# A minibinder against a NifU N-terminal domain protein

The target was the NIF system FeS cluster assembly NifU N-terminal domain-containing protein from Verrucomicrobiota.

Target sequence: MTKDAYREILEFHAEHPQGSEPLEDHDCEGTYRSQKTGNHCSVRIKLADGAIERLSAEVKGSALARACASLMVSALVGVRMSEARKTALGVKSFLEAKDASDLPGELIVYRSILSFPERFDCALLAWRAFLESEGS

Starting binder: MNREELKKEMEELIKEQEESVKKGKIANKKYIQFLLEYIRLFFAYEEVGEDDKELEDMVEDLQKDYKALRLIIKSQ

Predicted complex (target, then binder):
């Protein structure tokens, strides 16, 4: 009964990707390349007082990878870096360990991905790039 | 969330969705907000019991309304 609603959120992010242009001015940068698919993501972060002021995720990959990167950007802008890392670890744990913890906001769509392990690589691409981030 | 709180929240969401359907217009951002609220309330409905007929009817109303809104958003 919620499957159409999850799909609509993912399609919106694929069609209107948040943070798709790389930041010129950033404090942190992380990259990740999937060896399974060759997909790639570069994340750039501008911080203000420990919170994410601006976030970009440049993705070369599938529509799902781009939609999930947009979801990440939307979820993390305005969030303190420490809480953003906890969210990223929570998303990984939700899929990889099937941890039933609640995911905030639009990230609830990850419930629709949980049953499709073949999609995890694309769905986690940007989160893995984010978790690789460090000062530039 | 208890059953009474859930019924109140579903009634409020149904009212808002029906106002948008009546206008025949909805912004993309507002449509996404309605989808998120529907998902949240549906999980609460799963928690409090799917054997409540009044709640079941409200879930059906919410589904009917967001499907009408989907048609509106795609026609804009």
């Amino acid at each position: 009964m919620t499957k159409d609603a999850y799909r609509e959120i993912l399609e919106f992010h694929a069609e209107h990707p948040q943070g798709s242009e790389p930041l010129e001015d950033h404090d942190c940068e992380g990259t990740y390349r999937s060896q399974k698919t060759g997909n790639h993501c570069s994340v750039r972060i501008k911080l203000a007082d420990g919170a994410i002021e601006r976030l970009s995720a440049e993705v070369k990959g599938s529509a799902l990878a781009r939609a999930c990167a947009s979801l990440m950007v939307s979820a993390l802008v305005g969030v303190r870096m420490s809480e953003a890392r906890k969210t990223a670890l929570g998303v990984k744990s939700f899929l990889e360990a099937k941890d039933a913890s609640d995911l905030p906001g639009e990230l609830i769509v990850y419930r629709s991905i949980l049953s499709f392990p073949e999609r995890f690589d694309c769905a986690l691409l940007a989160w893995r790039a984010f978790l690789e981030s460090e000062g530039s | 969330m208890n059953r009474e709180e859930l019924k109140k929240e579903m009634e409020e969401l149904i009212k808002e969705q029906e106002e948008s359907v009546k206008k025949g217009k909805i912004a993309n951002k507002k449509y996404i907000q309605f989808l998120l609220e529907y998902i949240r309330l549906f999980f609460a409905y799963e928690e409090v019991g799917e054997d409540d007929k009044e709640l079941e009817d409200m879930v059906e109303d919410l589904q009917k309304d967001y499907k009408a809104l989907r048609l509106i958003i795609k026609s804009q």

Nothing here was measured experimentally; all structures and effects on binding are computational predictions.

## Helix 2 of the binder

The first mutant, F42→T/F43→Y, altered neighbouring phenylalanines in binder helix 2. F42 had rested on target M1 and T2, and F43 on target I108 and R111. The predicted verdict was that binding held steady, and the starting design was retained. T42 reached only T2, while Y43 kept R111 and traded I108 for a hydrogen bond to target Y6. Binder L35 left target E8, and binder Y38 lost its hydrogen bond to the M1 backbone. The gain and the losses may have cancelled.

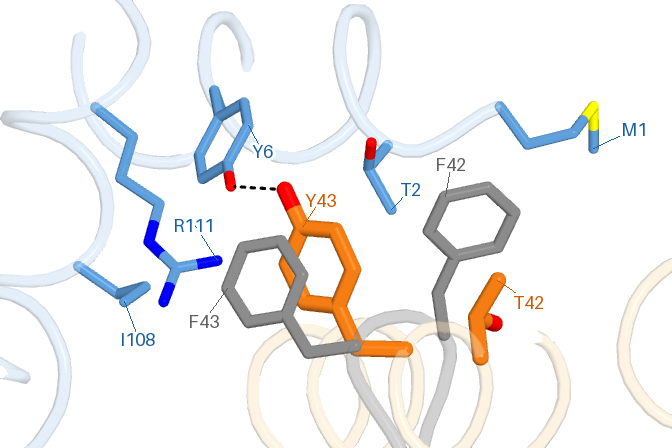
F42→T/F43→Y beside target M1, T2, Y6, I108 and R111, with old side chains gray, new ones orange and target residues blue. Throughout, dashed lines are the polar contacts of just the one model drawn; the text follows the consensus of the predictions, so the two can differ.

Y31→W/F43→D replaced the same F43 along with binder Y31, which had only grazed target E8. Following these edits, the target was predicted to be bound far better, and the mutant became the best design so far. W31 lay against E8, and D43 formed a salt bridge with R111. Binder Y66 and K74 also engaged E8, although I32 and L36 left target I9 and Y38 lost its backbone hydrogen bond. A carboxylate plausibly suited the arginine better than a ring did, and the larger indole could cover more of E8, but neither edit was tested alone.

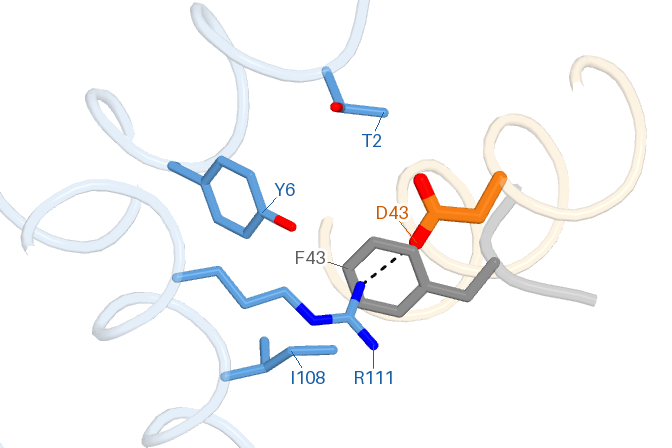
F43→D with target T2, Y6, I108 and R111.

In N28→K/F42→M, binder N28 had been touching target F12, and F42 target M1. The bottom line was poorer predicted binding, so the edits were dropped. K28 kept F12 and reached target H16, with packing and a hydrogen bond. M42 touched M1 and T2, binder Y66 gained target A5, and binder Q63 lost M1. These mostly added contacts did not explain the decline.

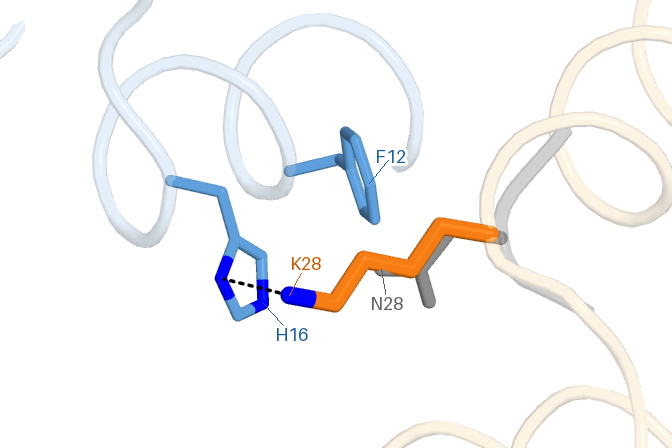
N28→K with target F12 and H16.

L36→A/Y38→Q/Y66→L changed residues in helices 2 and 3. Binder L36 had covered target G105 and E106, Y38 had brushed target M1 and A5, and Y66 had leaned on target D4 and E8. The modelled verdict was much weaker binding, and the mutant was discarded. A36 and Q38 made only glancing contact, and L66 made none that lasted. Binder I32 regained target I9, but W31, R70 and K74 all lost contacts with E8. Shrinking several side chains at once probably loosened the fit.

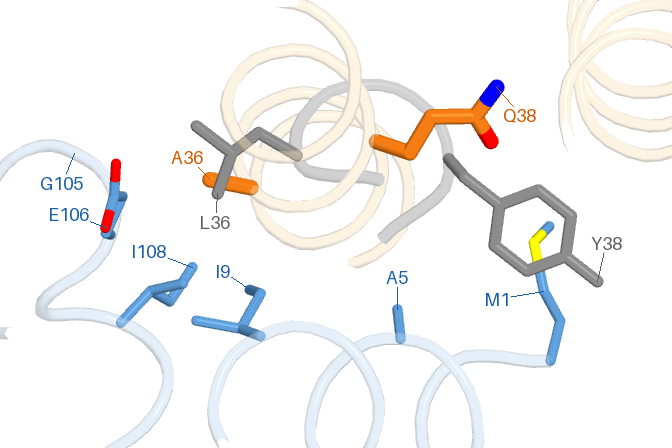
L36→A/Y38→Q with target M1, A5, I9, G105, E106 and I108.

Next came I32→A/Q63→G. Binder I32 had sat against target F12 and E106, and Q63, in helix 3, against target M1. With these edits the target was expected to be bound far worse than by the best design so far, which stayed in place. The mutant could not be positioned reliably on the target. Alanine may have left a gap beside F12, and glycine may have destabilized helix 3.

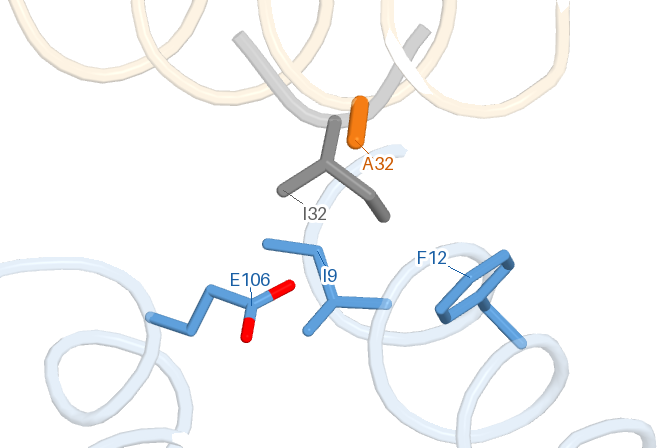
I32→A with target I9, F12 and E106.

N28→Q/E46→G/Y66→G combined edits at binder N28, next to target F12; E46, which had no lasting target contact; and Y66, against target D4 and E8. The result was weaker computed binding, and none was kept. Q28 still touched F12, whereas neither glycine engaged the target. Binder I32 picked up target I9, and L36 lost target G105. Removal of the tyrosine ring was a likely cost, as was placing flexible glycines within helices.

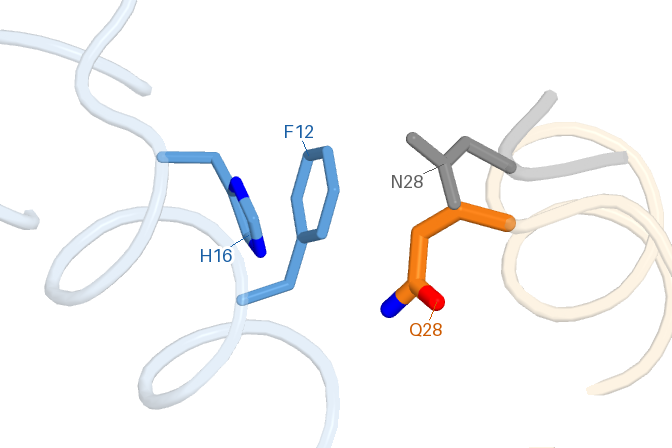
N28→Q with target F12 and H16.

## Helix 3 and its surroundings

Of the binder residues changed in E18→Q/E54→T/Q63→D, only Q63 had a persistent partner, target M1; E18 lay in helix 1 and E54 in helix 3. The verdict was a large predicted loss of binding, and the mutant was set aside. No dependable binding arrangement emerged, and the earlier contacts offered little explanation. Threonine and aspartate are relatively poor helix formers, so the cost may have arisen within the binder.

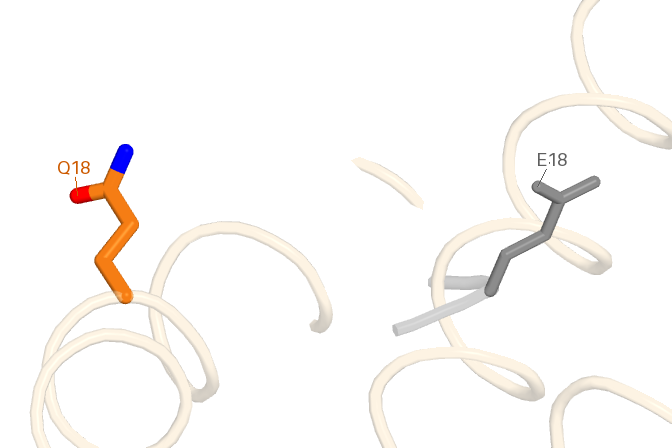
E18→Q in the mutant overlaid on the earlier design's pose, with no target residue near enough to draw.

Y38→M/R70→N replaced binder Y38, lightly touching target M1 and A5, and R70, which lay along target E8 and formed a salt bridge with it. Following the change, the target was predicted to be held far less well, so both edits were dropped. The placement of the binder was again uncertain. Short, neutral asparagine could not have reproduced the salt bridge, though loss of the ring at 38 may also have mattered.

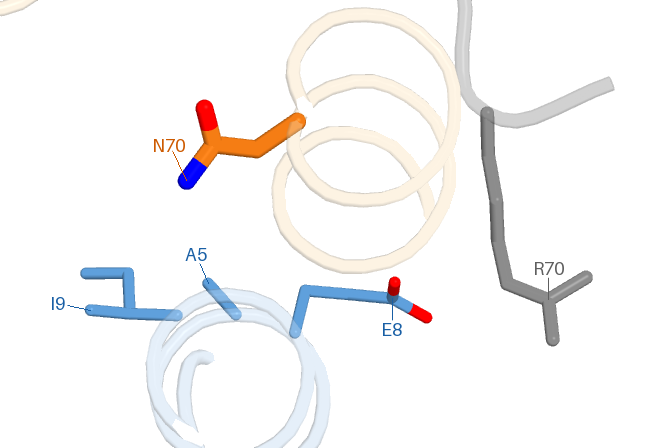
R70→N in the mutant overlaid on the earlier design's pose, with target A5, E8 and I9.

V21→I/N28→K/I73→F made an edit in each binder helix. N28 had touched target F12, while V21 and I73 had no stable target contacts. The bottom line was improved predicted binding, and this became the best design so far. F73 settled against F12, K28 touched F12 and hydrogen-bonded to target H16, and I21 stayed clear of the target. The phenylalanine plausibly supplied an aromatic partner that isoleucine had been too short to replace. K28 had made the same contacts in a mutant that fared worse, so those contacts alone did not ensure a gain.

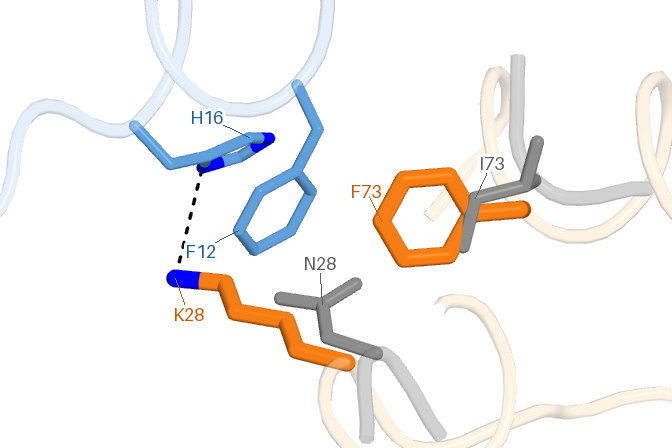
N28→K/I73→F with target F12 and H16.

Before D43→E/Y66→R, binder D43 was paired with target R111, and Y66 touched and hydrogen-bonded to target E8. In the modelled verdict, binding was about unchanged, and the edits were not adopted. E43 preserved the salt bridge, and R66 formed one with target D4. Binder Y38 gained target A5 and F73 gained target H16, but K74 lost its bridge to E8. The mutant appeared to exchange interactions of similar worth.

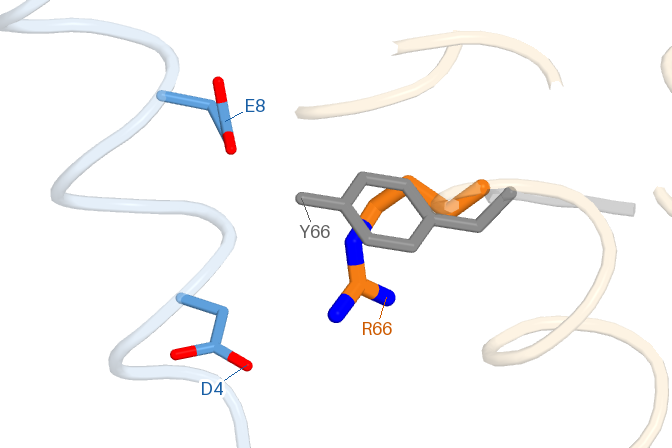
Y66→R with target D4 and E8.

Y38→F/R70→E removed the hydroxyl of binder Y38, which rested on target M1, and reversed the charge of R70, by now bridged to target E8 and E11. Afterward the target was expected to be bound much more weakly, and the mutant was discarded. F38 still touched M1, but E70 placed a negative charge near E8. Binder Y66 gained contact with target A5, while it and L35 lost packing on E8, and K74 lost its bridge to E11. Repulsion in place of attraction was the likeliest cause, although the charge reversal was not tested separately.

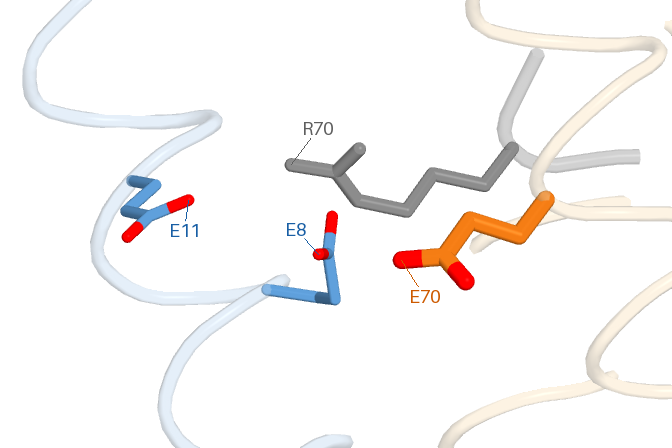
R70→E with target E8 and E11.

L36→I/I39→F/R70→K kept each side chain's broad character. Binder L36 had lain on target G105 and E106, I39 among target T2, A5, Y6 and I108, and R70 against target E8 and E11. The outcome was far poorer predicted binding, and nothing was carried forward. No trustworthy pose was found. Phenylalanine may have been too bulky for the enclosed site at 39, but the altered branching at 36 or the loss of arginine's broad guanidinium group could also have contributed.

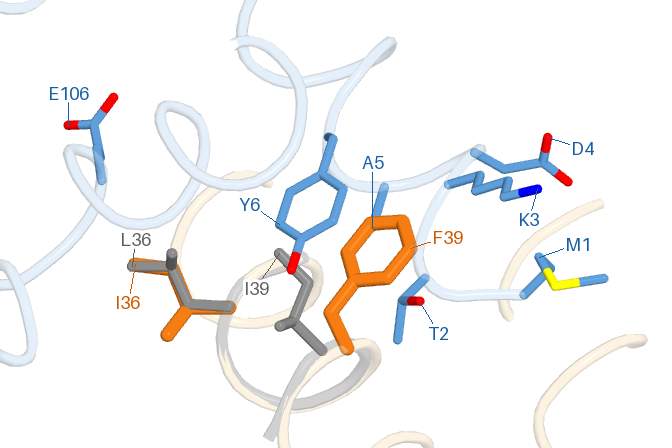
L36→I/I39→F in the mutant overlaid on the earlier design's pose, with target M1, T2, K3, D4, A5, Y6 and E106.

Q63→E/Y66→R edited successive turns of binder helix 3, where Q63 had been skimming target M1 and Y66 had been hydrogen-bonded to target E8. The predicted verdict was improved binding, making this the best design so far. R66 bridged to both target D4 and E8, and E63 rested on M1 despite lying near the like charge of D4. Once more, binder Y38 gained A5, F73 gained H16 and K74 lost E8. Arginine seemed to suit this acidic patch, but it had brought no net gain alongside D43→E, so its benefit probably depended on the accompanying residues.

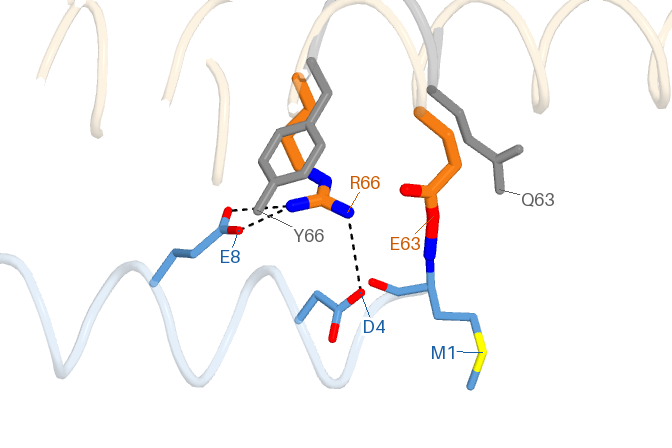
Q63→E/Y66→R with target M1, D4 and E8.

## The face from target A5 to H16

L35→V/R66→L altered binder L35, which spanned target A5, E8 and I9, and R66, paired with target D4 and E8. Following these edits, the target was predicted to be bound far worse, and they were not kept. V35 retained A5 and I9 but missed E8, L66 had no consistent partner, and binder F73 lost target H16. Moving binder E63 away from D4 did not compensate. Shorter reach at 35 and the absence of a polar group at 66 probably weakened the hold on the acidic patch.

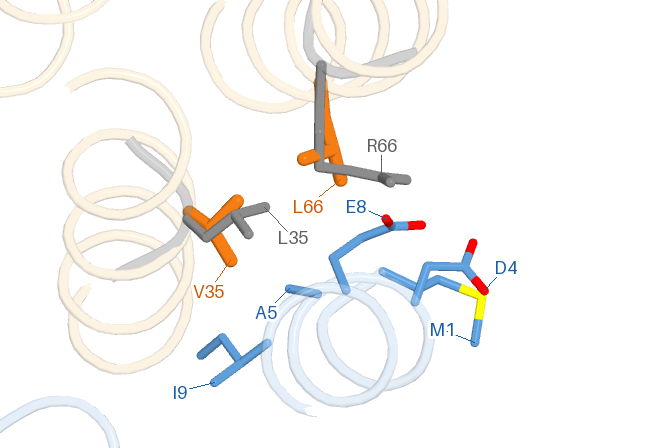
L35→V/R66→L with target M1, D4, A5, E8 and I9.

L35→M/Y38→Q changed the same leucine together with binder Y38, then lying on target M1 and A5. The bottom line was much poorer computed binding, and the best design so far stood. M35 touched A5 and I9 but not E8, and Q38 merely grazed target T2. Farther along the helix, binder K28 lost target H16 and I32 lost target F12. This suggested that L35, Y38 or both helped to seat the whole helix.

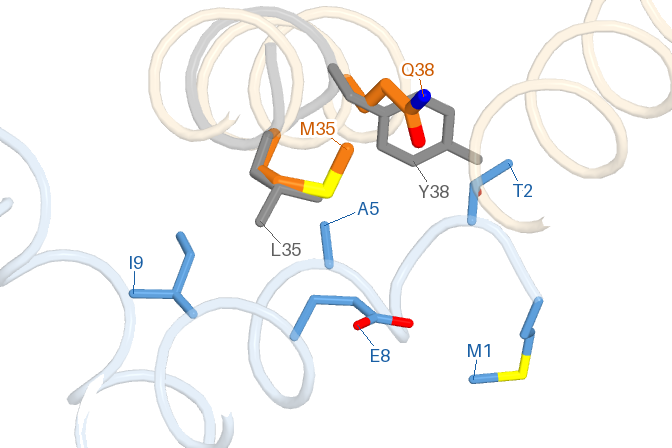
L35→M/Y38→Q with target M1, T2, A5, E8 and I9.

In I32→M/K74→R, binder I32 had contacted target F12 and E106, and K74 had formed salt bridges with target E11 and E15. The verdict was sharply worse predicted binding, and the mutant was dropped. R74 kept the bridges, M32 kept F12 but exchanged E106 for target I9, and binder F73 lost target H16. Flexible methionine may have fitted less snugly than isoleucine, though these modest shifts did not fully explain so large a decline.

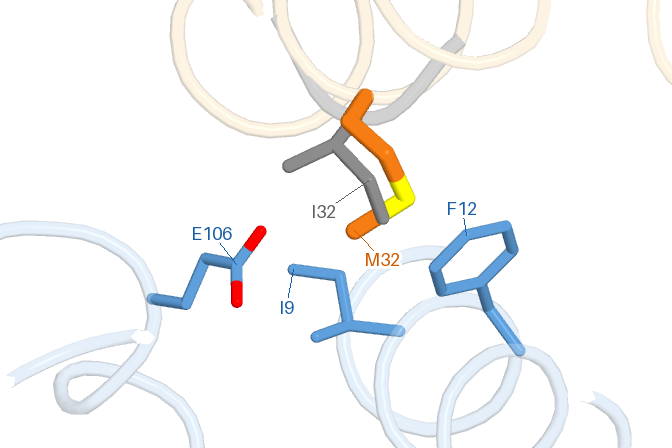
I32→M with target I9, F12 and E106.

N2→T/F73→I/K74→M involved binder N2, a loop residue with no regular target contact; F73, against target F12 and H16; and K74, paired with target E11 and E15. With these edits the target was expected to be held far more weakly, so they were discarded. Binder T2 stayed clear of the target, I73 only brushed F12, and M74 brushed F12 and E15. Binder W31 gained F12, but I32 lost it and K28 lost H16. Removing the ring and the charge together probably released this end of the interface.

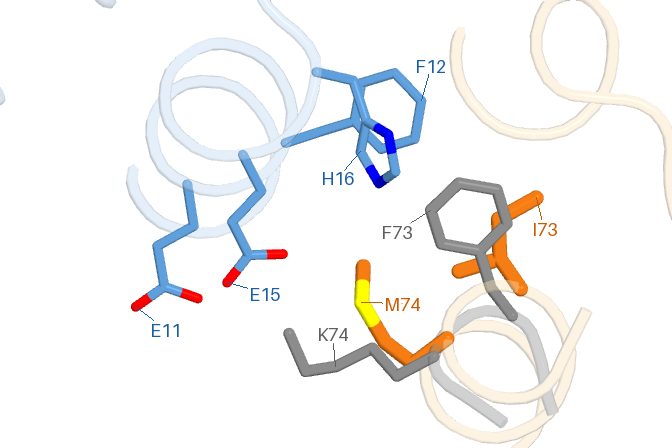
F73→I/K74→M with target E11, F12, E15 and H16.

## What the target wants from a binder

The best design overall was the one produced by Q63→E/Y66→R, which also carried Y31→W/F43→D and V21→I/N28→K/I73→F. It was predicted to bind far better than the starting design, with a confidently modelled interface.

Final binder: MNREELKKEMEELIKEQEESIKKGKIAKKKWIQFLLEYIRLFDAYEEVGEDDKELEDMVEDLEKDRKALRLIFKSQ

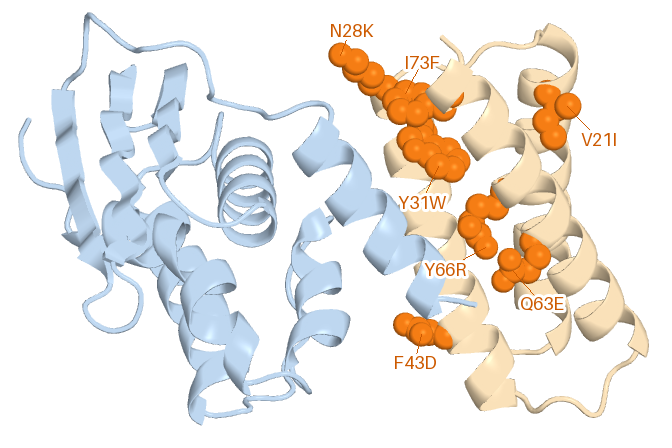
The whole final complex, with the target pale blue, the binder pale orange and side chains that differ from the start shown as orange spheres.

Because every mutant combined edits, the preference at any single position remained an inference. The predictions favored a closely fitted nonpolar ridge on binder helix 2, with I32, L35, L36 and I39 covering target A5, Y6, I9, F12 and the stretch from G105 to I108. Aromatic residues flanked it: binder W31 on target E8, Y38 and F42 around target M1, and F73 on target F12 and H16, beside binder K28.

They also favored complementary charges. Binder R66, R70 and K74 followed the target's acidic stripe of D4, E8, E11 and E15, although tyrosine was also workable at 66. An acidic residue at binder position 43 paired with target R111, and aspartate and glutamate both made that bridge.

The changes to avoid, as far as the predictions showed, were shrinking or reshaping the nonpolar ridge, replacing Y38 or R70, putting leucine at 66, introducing glycine into the helices, and removing the ring at 73 together with the charge at 74.